Nanobody substitutions against an Acinetobacter Rep protein

The target is an Initiator Rep protein domain-containing protein from Acinetobacter, possibly a single domain of it: MHSFSVKELDQLIENDLKEKKKSSKLLIGYKLFNDLMNDPKFYAEVTDSALSATKRKYKNLKIKITTDKYQLHFE

The binder is a nanobody of 116 residues, which starts as: EVQLVESGGGLVQAGGSLRLSCAASGSDIRISHMGWYRQAPGKQRVVVASISSSGITDYSNSVKGRFTISRDNAKNTVYLQMNSLKPEDTAVYYCWLLTSSYNYYWGQGTQVTVSS

Folding the sequences together gives this model.
Amino acid sequence: MHSFSVKELDQLIENDLKEKKKSSKLLIGYKLFNDLMNDPKFYAEVTDSALSATKRKYKNLKIKITTDKYQLHFE
Amino acid sequence: EVQLVESGGGLVQAGGSLRLSCAASGSDIRISHMGWYRQAPGKQRVVVASISSSGITDYSNSVKGRFTISRDNAKNTVYLQMNSLKPEDTAVYYCWLLTSSYNYYWGQGTQVTVSS
């Protein structure tokens, strides 16, 4: 269990909504994504969200995986 | 559709070596970032190695100096050479591919078992 958790991600998503940022995408570095995939809730939601790898979502945000290992960015 | 097929896993004694292969289809590995992650039962899923589209490699501290990632562009295949294997390297190893459009794929995995 390491530094950034799905609980912390959920808090950031909630804050983004409260600030009316209207983000549609979540950019996640590939190492961070693999860390988050250790959480059963995150794993299930991401893998169940779409039939296609290109349309995966978490909490209605489209997921894009980036080469910056630990990036987390709302767009 | 991108598909990744891993092979080369098996049973090996501690100190031994294995070479894993990952054949990709549906994406050109020359413009992709690729790598390997592993997961053992009851343990954390961990990225162990990556190779960028330009050939820059990265390794986790637990495998640095023992594992080498490489690719053969003509065969659209990525390899993981695993040397000096330890029982704690026992896991299912998954190949992964990150497209230039930021889409992430992984294969079905190949079992590596290292006996003491």
């Amino acid at each position: 269990m390491h530094s950034f958790s799905v609980k912390e991600l959920d808090q950031l998503i909630e804050n983004d909504l409260k600030e009316k940022k209207k983000s549609s995408k979540l950019l996640i570095g590939y190492k961070l994504f693999n860390d988050l995939m250790n959480d059963p809730k995150f794993y299930a939601e991401v893998t169940d969200s779409a039939l296609s790898a290109t349309k995966r979502k978490y909490k209605n945000l489209k997921i894009k995986i980036t080469t910056d290992k630990y990036q987390l960015h709302f767009e | 559709e991108v598909q990744l097929v891993e092979s080369g896993g098996g049973l090996v004694q501690a100190g031994g070596s294995l070479r894993l292969s990952c054949a990709a289809s549906g994406s050109d590995i020359r413009i992709s970032h690729m790598g390997w992650y592993r997961q053992a039962p009851g343990k954390q899923r961990v990225v162990v190695a990556s190779i960028s589209s330009s050939g820059i490699t990265d390794y986790s501290n637990s495998v640095k100096g023992r594992f080498t990632i490489s690719r053969d562009n003509a065969k659209n295949t990525v390899y993981l050479q695993m040397n000096s294997l330890k029982p704690e390297d026992t896991a299912v190893y998954y190949c992964w591919l990150l497209t230039s459009s930021y889409n992430y794929y992984w294969g079905q995995g190949t079992q590596v078992t290292v006996s003491s």

The site on the target includes helical residues Y30, K31, F33, N34, M37 and N38, a strand running through K64, I65 and T66, and loop residues A53, T54, R56, T67 and K69. The nanobody's CDR3 lies along the strand, while its framework and CDR2 meet the helical face. Numbering is sequential along each chain and follows no antibody scheme.

All structures here are computed, and every change in binding reflects how a structure prediction model rates that mutant's interface, with nothing measured. Each mutant is built on and compared with the reference, the best design so far.

What happens with Y102R/Y104K? In CDR3, Y102 rests against the target's K64, I65 and T66 and pairs its backbone with that of I65. Y104 packs against the target's F33 and I65 and hydrogen bonds to N34 and, through its backbone, to R56. The mutant is far less likely to bind, by the model, which cannot place it reliably. Losing two rings and adding positive charges near the target's K64 and R56 could both contribute.

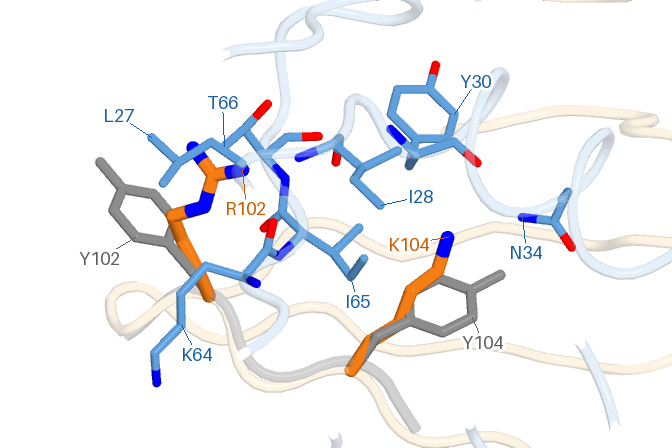
Y102R/Y104K laid onto the reference pose near the target's Y30, N34, K64 and I65, with old side chains gray, new ones orange and target residues blue. In every panel, a dashed line is a polar contact in that particular model; the text counts only contacts that most of the models share.

What does Y104T do alone? It exchanges the tyrosine lying against the target's F33 and I65 for a small, branched alcohol. The substitution is predicted to impair binding severely, and no dependable pose emerges. Threonine is probably too short to cover that hydrophobic patch or to reach the target's N34.

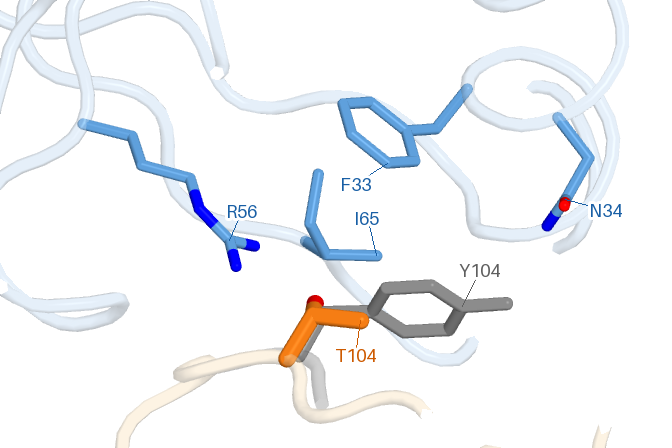
Y104T laid onto the reference pose beside the target's F33, N34, R56 and I65.

How does H33D/S54D/Y104F fare? The binder's H33, in CDR1, touches the target's T67, and its S54, in CDR2, has no steady partner. Y104F removes the hydroxyl that bonds to the target's N34. This mutant is far inferior by the score and has no trustworthy pose. With three substitutions at once, the cause cannot be assigned from this result.

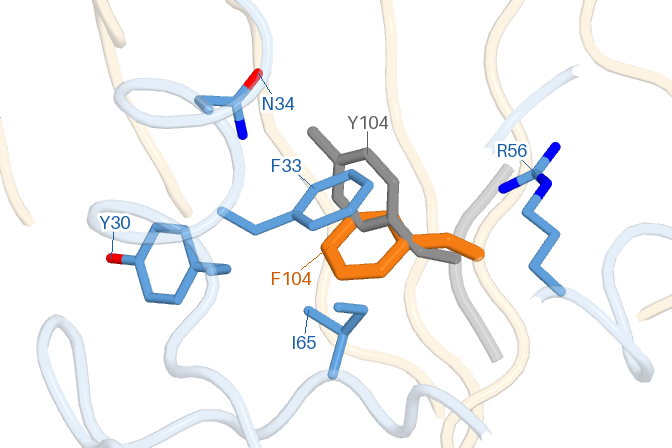
Y104F from this mutant, laid onto the reference pose near the target's Y30, F33, N34, R56 and I65.

And S101P/N103H, both in CDR3? S101 only grazes the target's K64, whereas N103 hydrogen bonds to that lysine and sits against the target's T54. The pair is expected to reduce affinity sharply, leaving the complex uncertain. Proline may distort the loop next to its backbone pairing with the target, or histidine may fit poorly where asparagine sat.

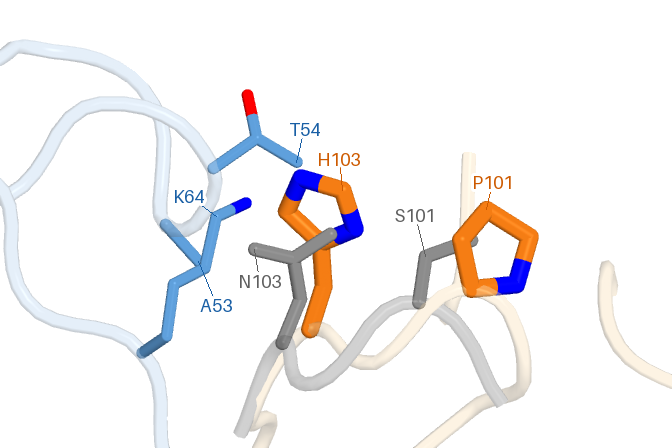
S101P/N103H laid onto the reference pose by the target's A53, T54 and K64.

What about L98I/Y102E/Y104W? The binder's L98 lies along the target's I65, T66 and T67, and the two tyrosines together cover its F33 and K64 through T66. Predicted binding is about the same, and the reference stays. I98 and W104 both touch the target's Y30 and I65, and W104 retains F33 but loses the hydrogen bonds to N34 and R56. E102 keeps the backbone pairing with I65. Position 102 thus seems able to do without a ring, and 104 to accept a larger one, though gains and losses may cancel.

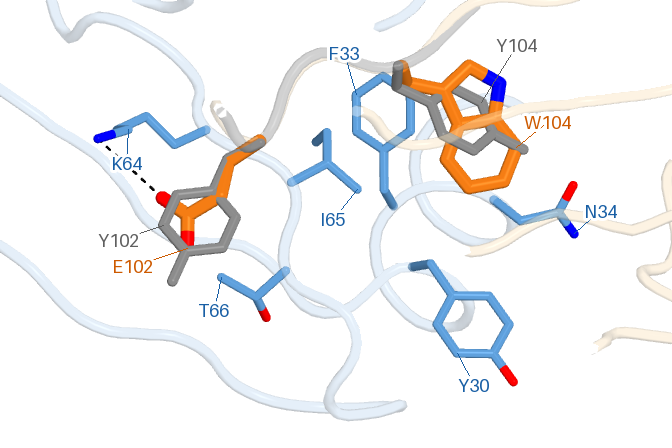
Y102E and Y104W among the target's Y30, F33, N34, K64, I65 and T66.

What comes of N103D/Y104F? The binder's N103 offers a neutral hydrogen bond to the target's K64, and Y104 offers its hydroxyl to the target's N34. The mutant is predicted to improve binding and becomes the reference. D103 forms a salt bridge with K64 while still touching T54. F104 gives up the N34 bond but retains the packing on F33 and I65 and the backbone bond to R56. The charge pair is a plausible source of the gain, although neither substitution is tested alone, and the hydroxyl appears dispensable.

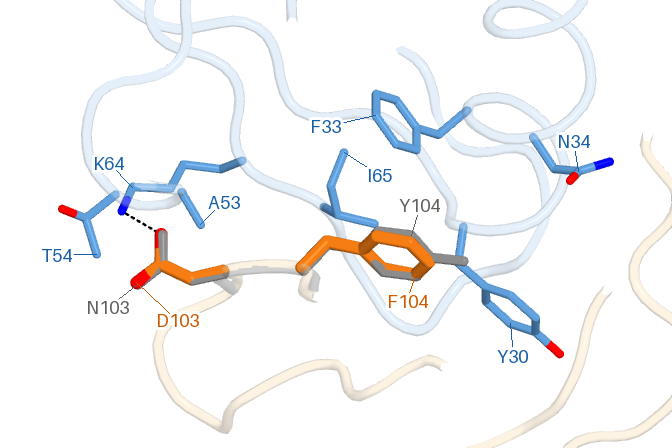
N103D/Y104F with the target's F33, N34, T54, K64 and I65.

How does S101G/D103Y compare? The binder's S101 makes only glancing contact with the target's K64, while D103 holds the salt bridge to it. By the model, this mutant is less likely to bind. G101 still just brushes K64, and Y103 hydrogen bonds to it and packs on the target's A53 and T54. That extra packing probably fails to repay the lost charge pair, and glycine may also loosen the loop.

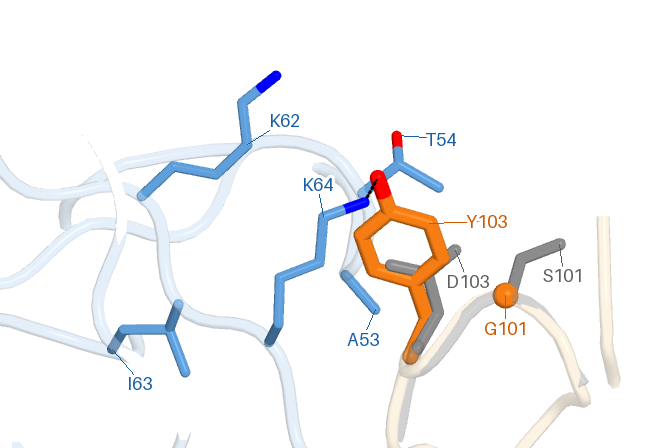
S101G/D103Y near the target's A53, T54 and K64.

What is the effect of S101D/F104V/Y105W? In the reference, S101 sits at the edge of the target's K64, F104 covers its F33 and I65, and Y105 touches its A53. A large drop in affinity is expected, and the model settles on no reliable pose. Shrinking residue 104 is a likely contributor, as with threonine earlier, but the other substitutions may share the blame.

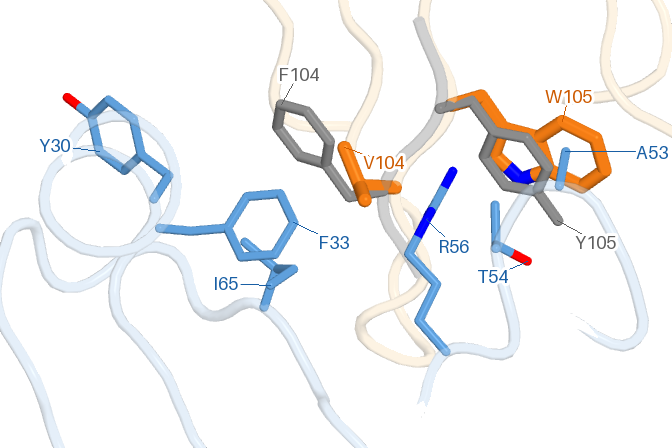
F104V and Y105W near the target's F33, A53, T54, R56 and I65.

What if those positions become S101F/F104S/Y105V? This puts a ring where serine skims the target's K64 and removes the rings touching its F33, I65 and A53. By the score, the result is far inferior, again without a credible pose. Serine at 104 would leave the hydrophobic patch largely bare, though the three effects cannot be separated.

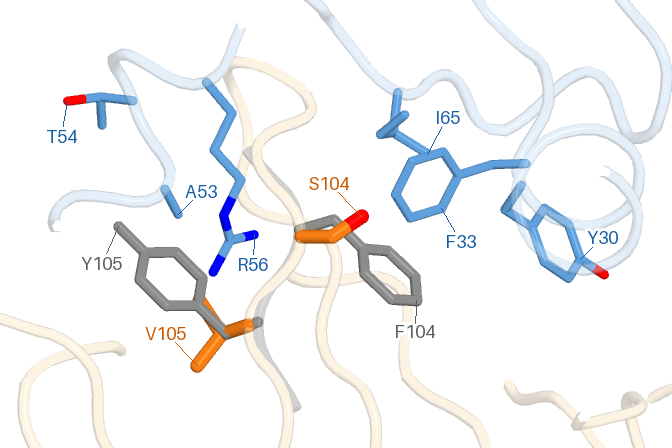
F104S and Y105V laid onto the reference pose near the target's F33, A53, R56 and I65.

What does H33D do by itself? In the current reference, the binder's H33 packs against the target's Y30 as well as T67. The mutant is much less likely to bind, by the model, and its placement is uncertain. A short, charged side chain probably suits this partly aromatic surface poorly. This substitution could also account for the earlier result with H33D/S54D/Y104F.

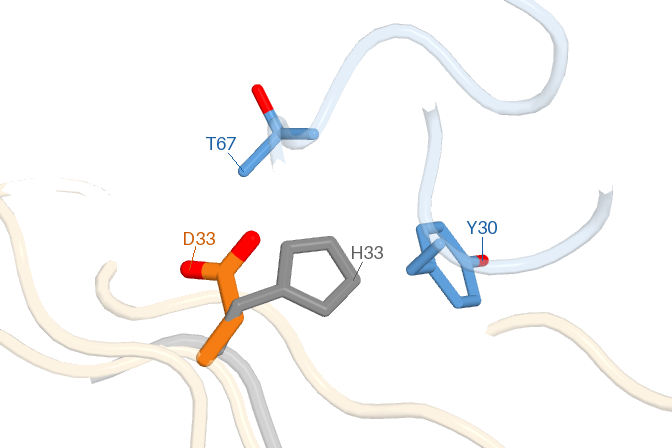
H33D beside the target's Y30 and T67.

Where does D103F lead? The binder's aspartate touches the target's T54 and pairs with its K64. This substitution is expected to reduce affinity. F103 packs against A53 and T54, much as tyrosine does, but makes no bond to K64. Because it is the only change, it supports the inference that charge is worth more here than added nonpolar contact.

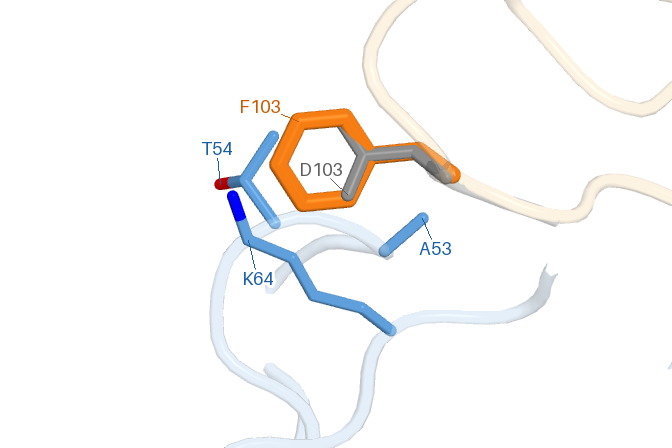
D103F with the target's A53, T54 and K64.

And D103M? A flexible, uncharged chain replaces the same aspartate between the target's T54 and K64. Binding is predicted to be greatly impaired, and no convincing pose remains. Methionine cannot form the salt bridge, but neither can phenylalanine, so the contacts do not explain the larger loss.

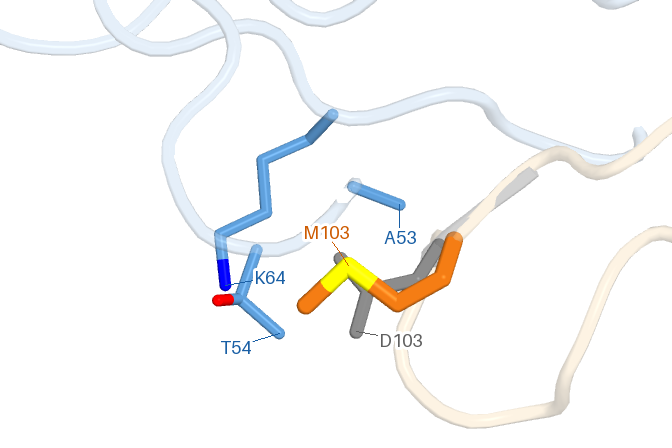
D103M with the target's A53, T54 and K64.

How does Y102N turn out? The binder's tyrosine now leans on the target's K64 and T66, with its backbone paired to I65. The mutant is superior by the score and is carried forward. N102 preserves that pairing, packs on K64 and I65, and adds a side-chain hydrogen bond to the backbone of I65. A small amide seems well suited to an exposed strand edge. The binder's framework residue R45 also gains packing on the target's N38.

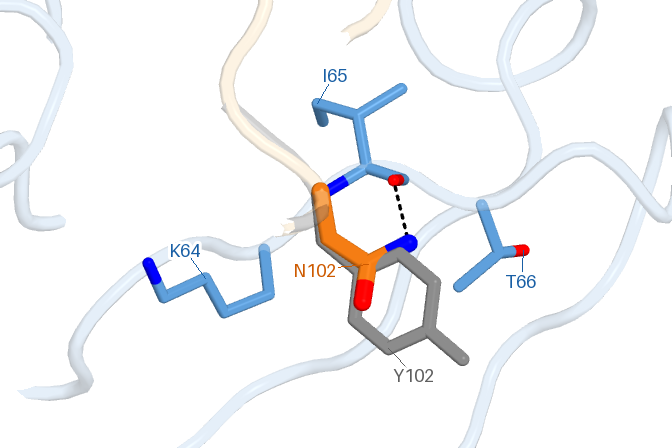
Y102N along the target's K64, I65 and T66.

What follows from H33M? The histidine in CDR1 lies against the target's Y30 and T67. The substitution is expected to enhance affinity, so it joins the reference. M33 touches the same two residues, and the contacts alone do not explain the gain. A pliable, nonpolar chain may fit against the target's tyrosine better than histidine does, which would agree with the poor showing of aspartate.

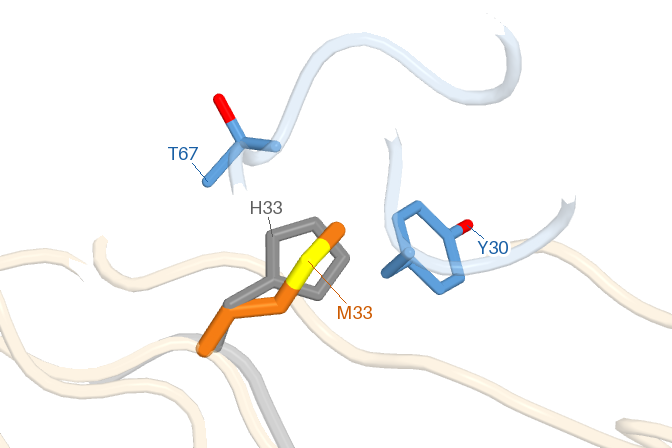
H33M against the target's Y30 and T67.

What does L98I do on its own? The leucine in CDR3 runs along the target's I65, T66 and T67. The model finds the mutant about as likely to bind as the reference, which is retained. I98 keeps I65 and exchanges the two threonines for the target's Y30, apparently an even trade of packing.

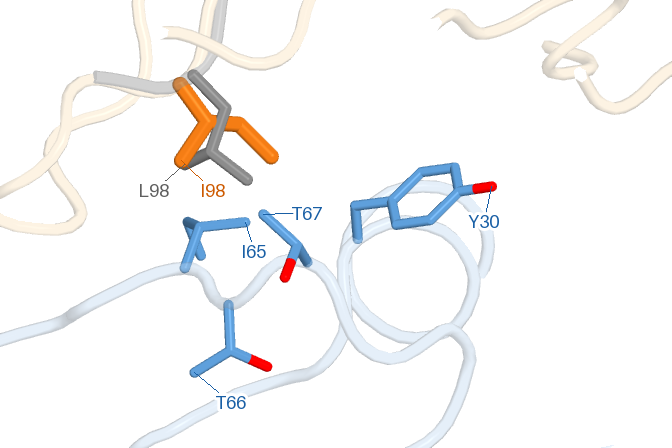
L98I among the target's Y30, I65, T66 and T67.

How does D28G/W96F/L98I fare? The binder's D28, in CDR1, has no lasting contact with the target. In CDR3, W96 packs on the target's Y30 and L98 on its I65 through T67. The combination is predicted to improve binding and becomes the reference. G28 remains out of contact, F96 stays on Y30, and I98 touches Y30 and I65. The binder's V47 now reaches Y30 too, so the smaller ring at 96 may let its neighbors close around that tyrosine. L98I alone makes little difference, but an indirect effect of D28G or cooperation among the three remains possible.

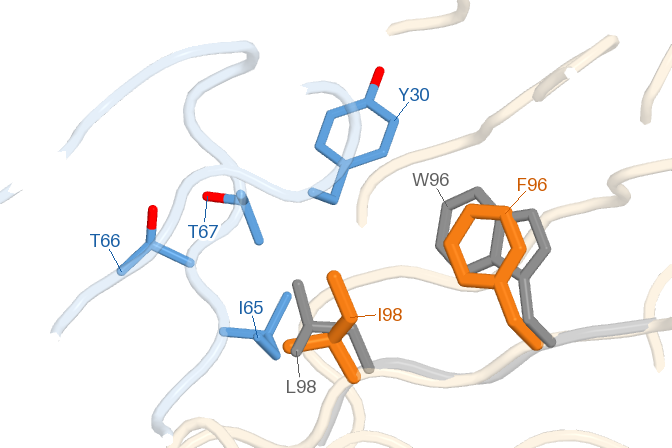
W96F and L98I near the target's Y30, I65, T66 and T67.

What happens with D103L/F104P? The binder's D103 touches the target's T54 and bridges to K64, while F104 packs on its F33 and I65 and bonds through the backbone to R56. The mutant is inferior by the score. L103 keeps only T54 and P104 only I65, and the binder's N102 loses its packing on I65. The lost charge pair, ring and backbone bond probably all matter. The binder's W106 picks up the target's F33, which may help explain why a pose survives without a ring at 104.

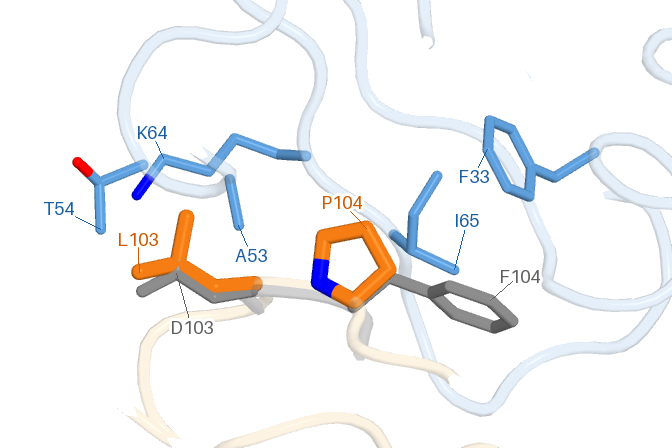
D103L/F104P near the target's F33, A53, T54, K64 and I65.

The best design overall carries D28G/H33M/W96F/L98I/Y102N/N103D/Y104F. It has a confidently modelled interface and is far more likely to bind than the starting nanobody, by the model. Its sequence is: EVQLVESGGGLVQAGGSLRLSCAASGSGIRISMMGWYRQAPGKQRVVVASISSSGITDYSNSVKGRFTISRDNAKNTVYLQMNSLKPEDTAVYYCFLITSSNDFYWGQGTQVTVSS

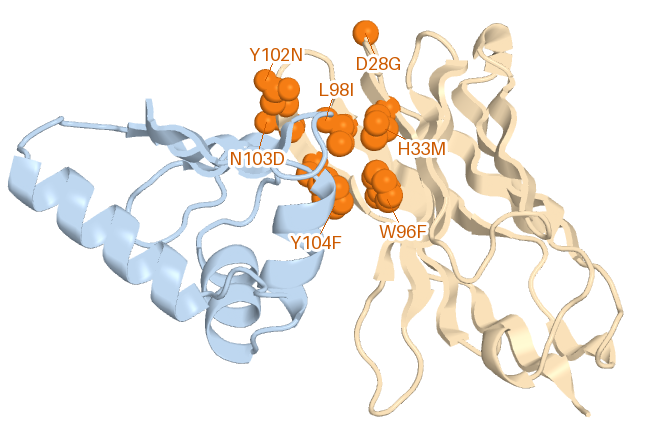
The final complex, with the target pale blue, the binder pale orange and side chains that differ from the start as orange spheres.

So what does this target want from a binder? The predictions favor an aromatic ring at binder position 104 over the target's F33 and I65, aspartate at 103 opposite its K64, and asparagine at 102 bonding to the backbone of its I65. Around the target's Y30 they favor nonpolar side chains: methionine at 33, phenylalanine at 96 in the combination tried, and leucine or isoleucine at 98.

Other modelled contacts persist but are never tested by substitution. The binder's Q44 and R45 hydrogen bond to the target's helix at N34 and N38, and its S50 bonds to the target's Y30. Its D58 pairs with the target's K31 and K69, and its W106 packs on the target's M37, T47 and R56.

The predictions argue against aspartate at binder position 33, bulky uncharged residues in place of D103, and small or nonaromatic residues at 104. Adding positive charge to CDR3 also looks unpromising beside this lysine-rich site, though that rests on a single double mutant.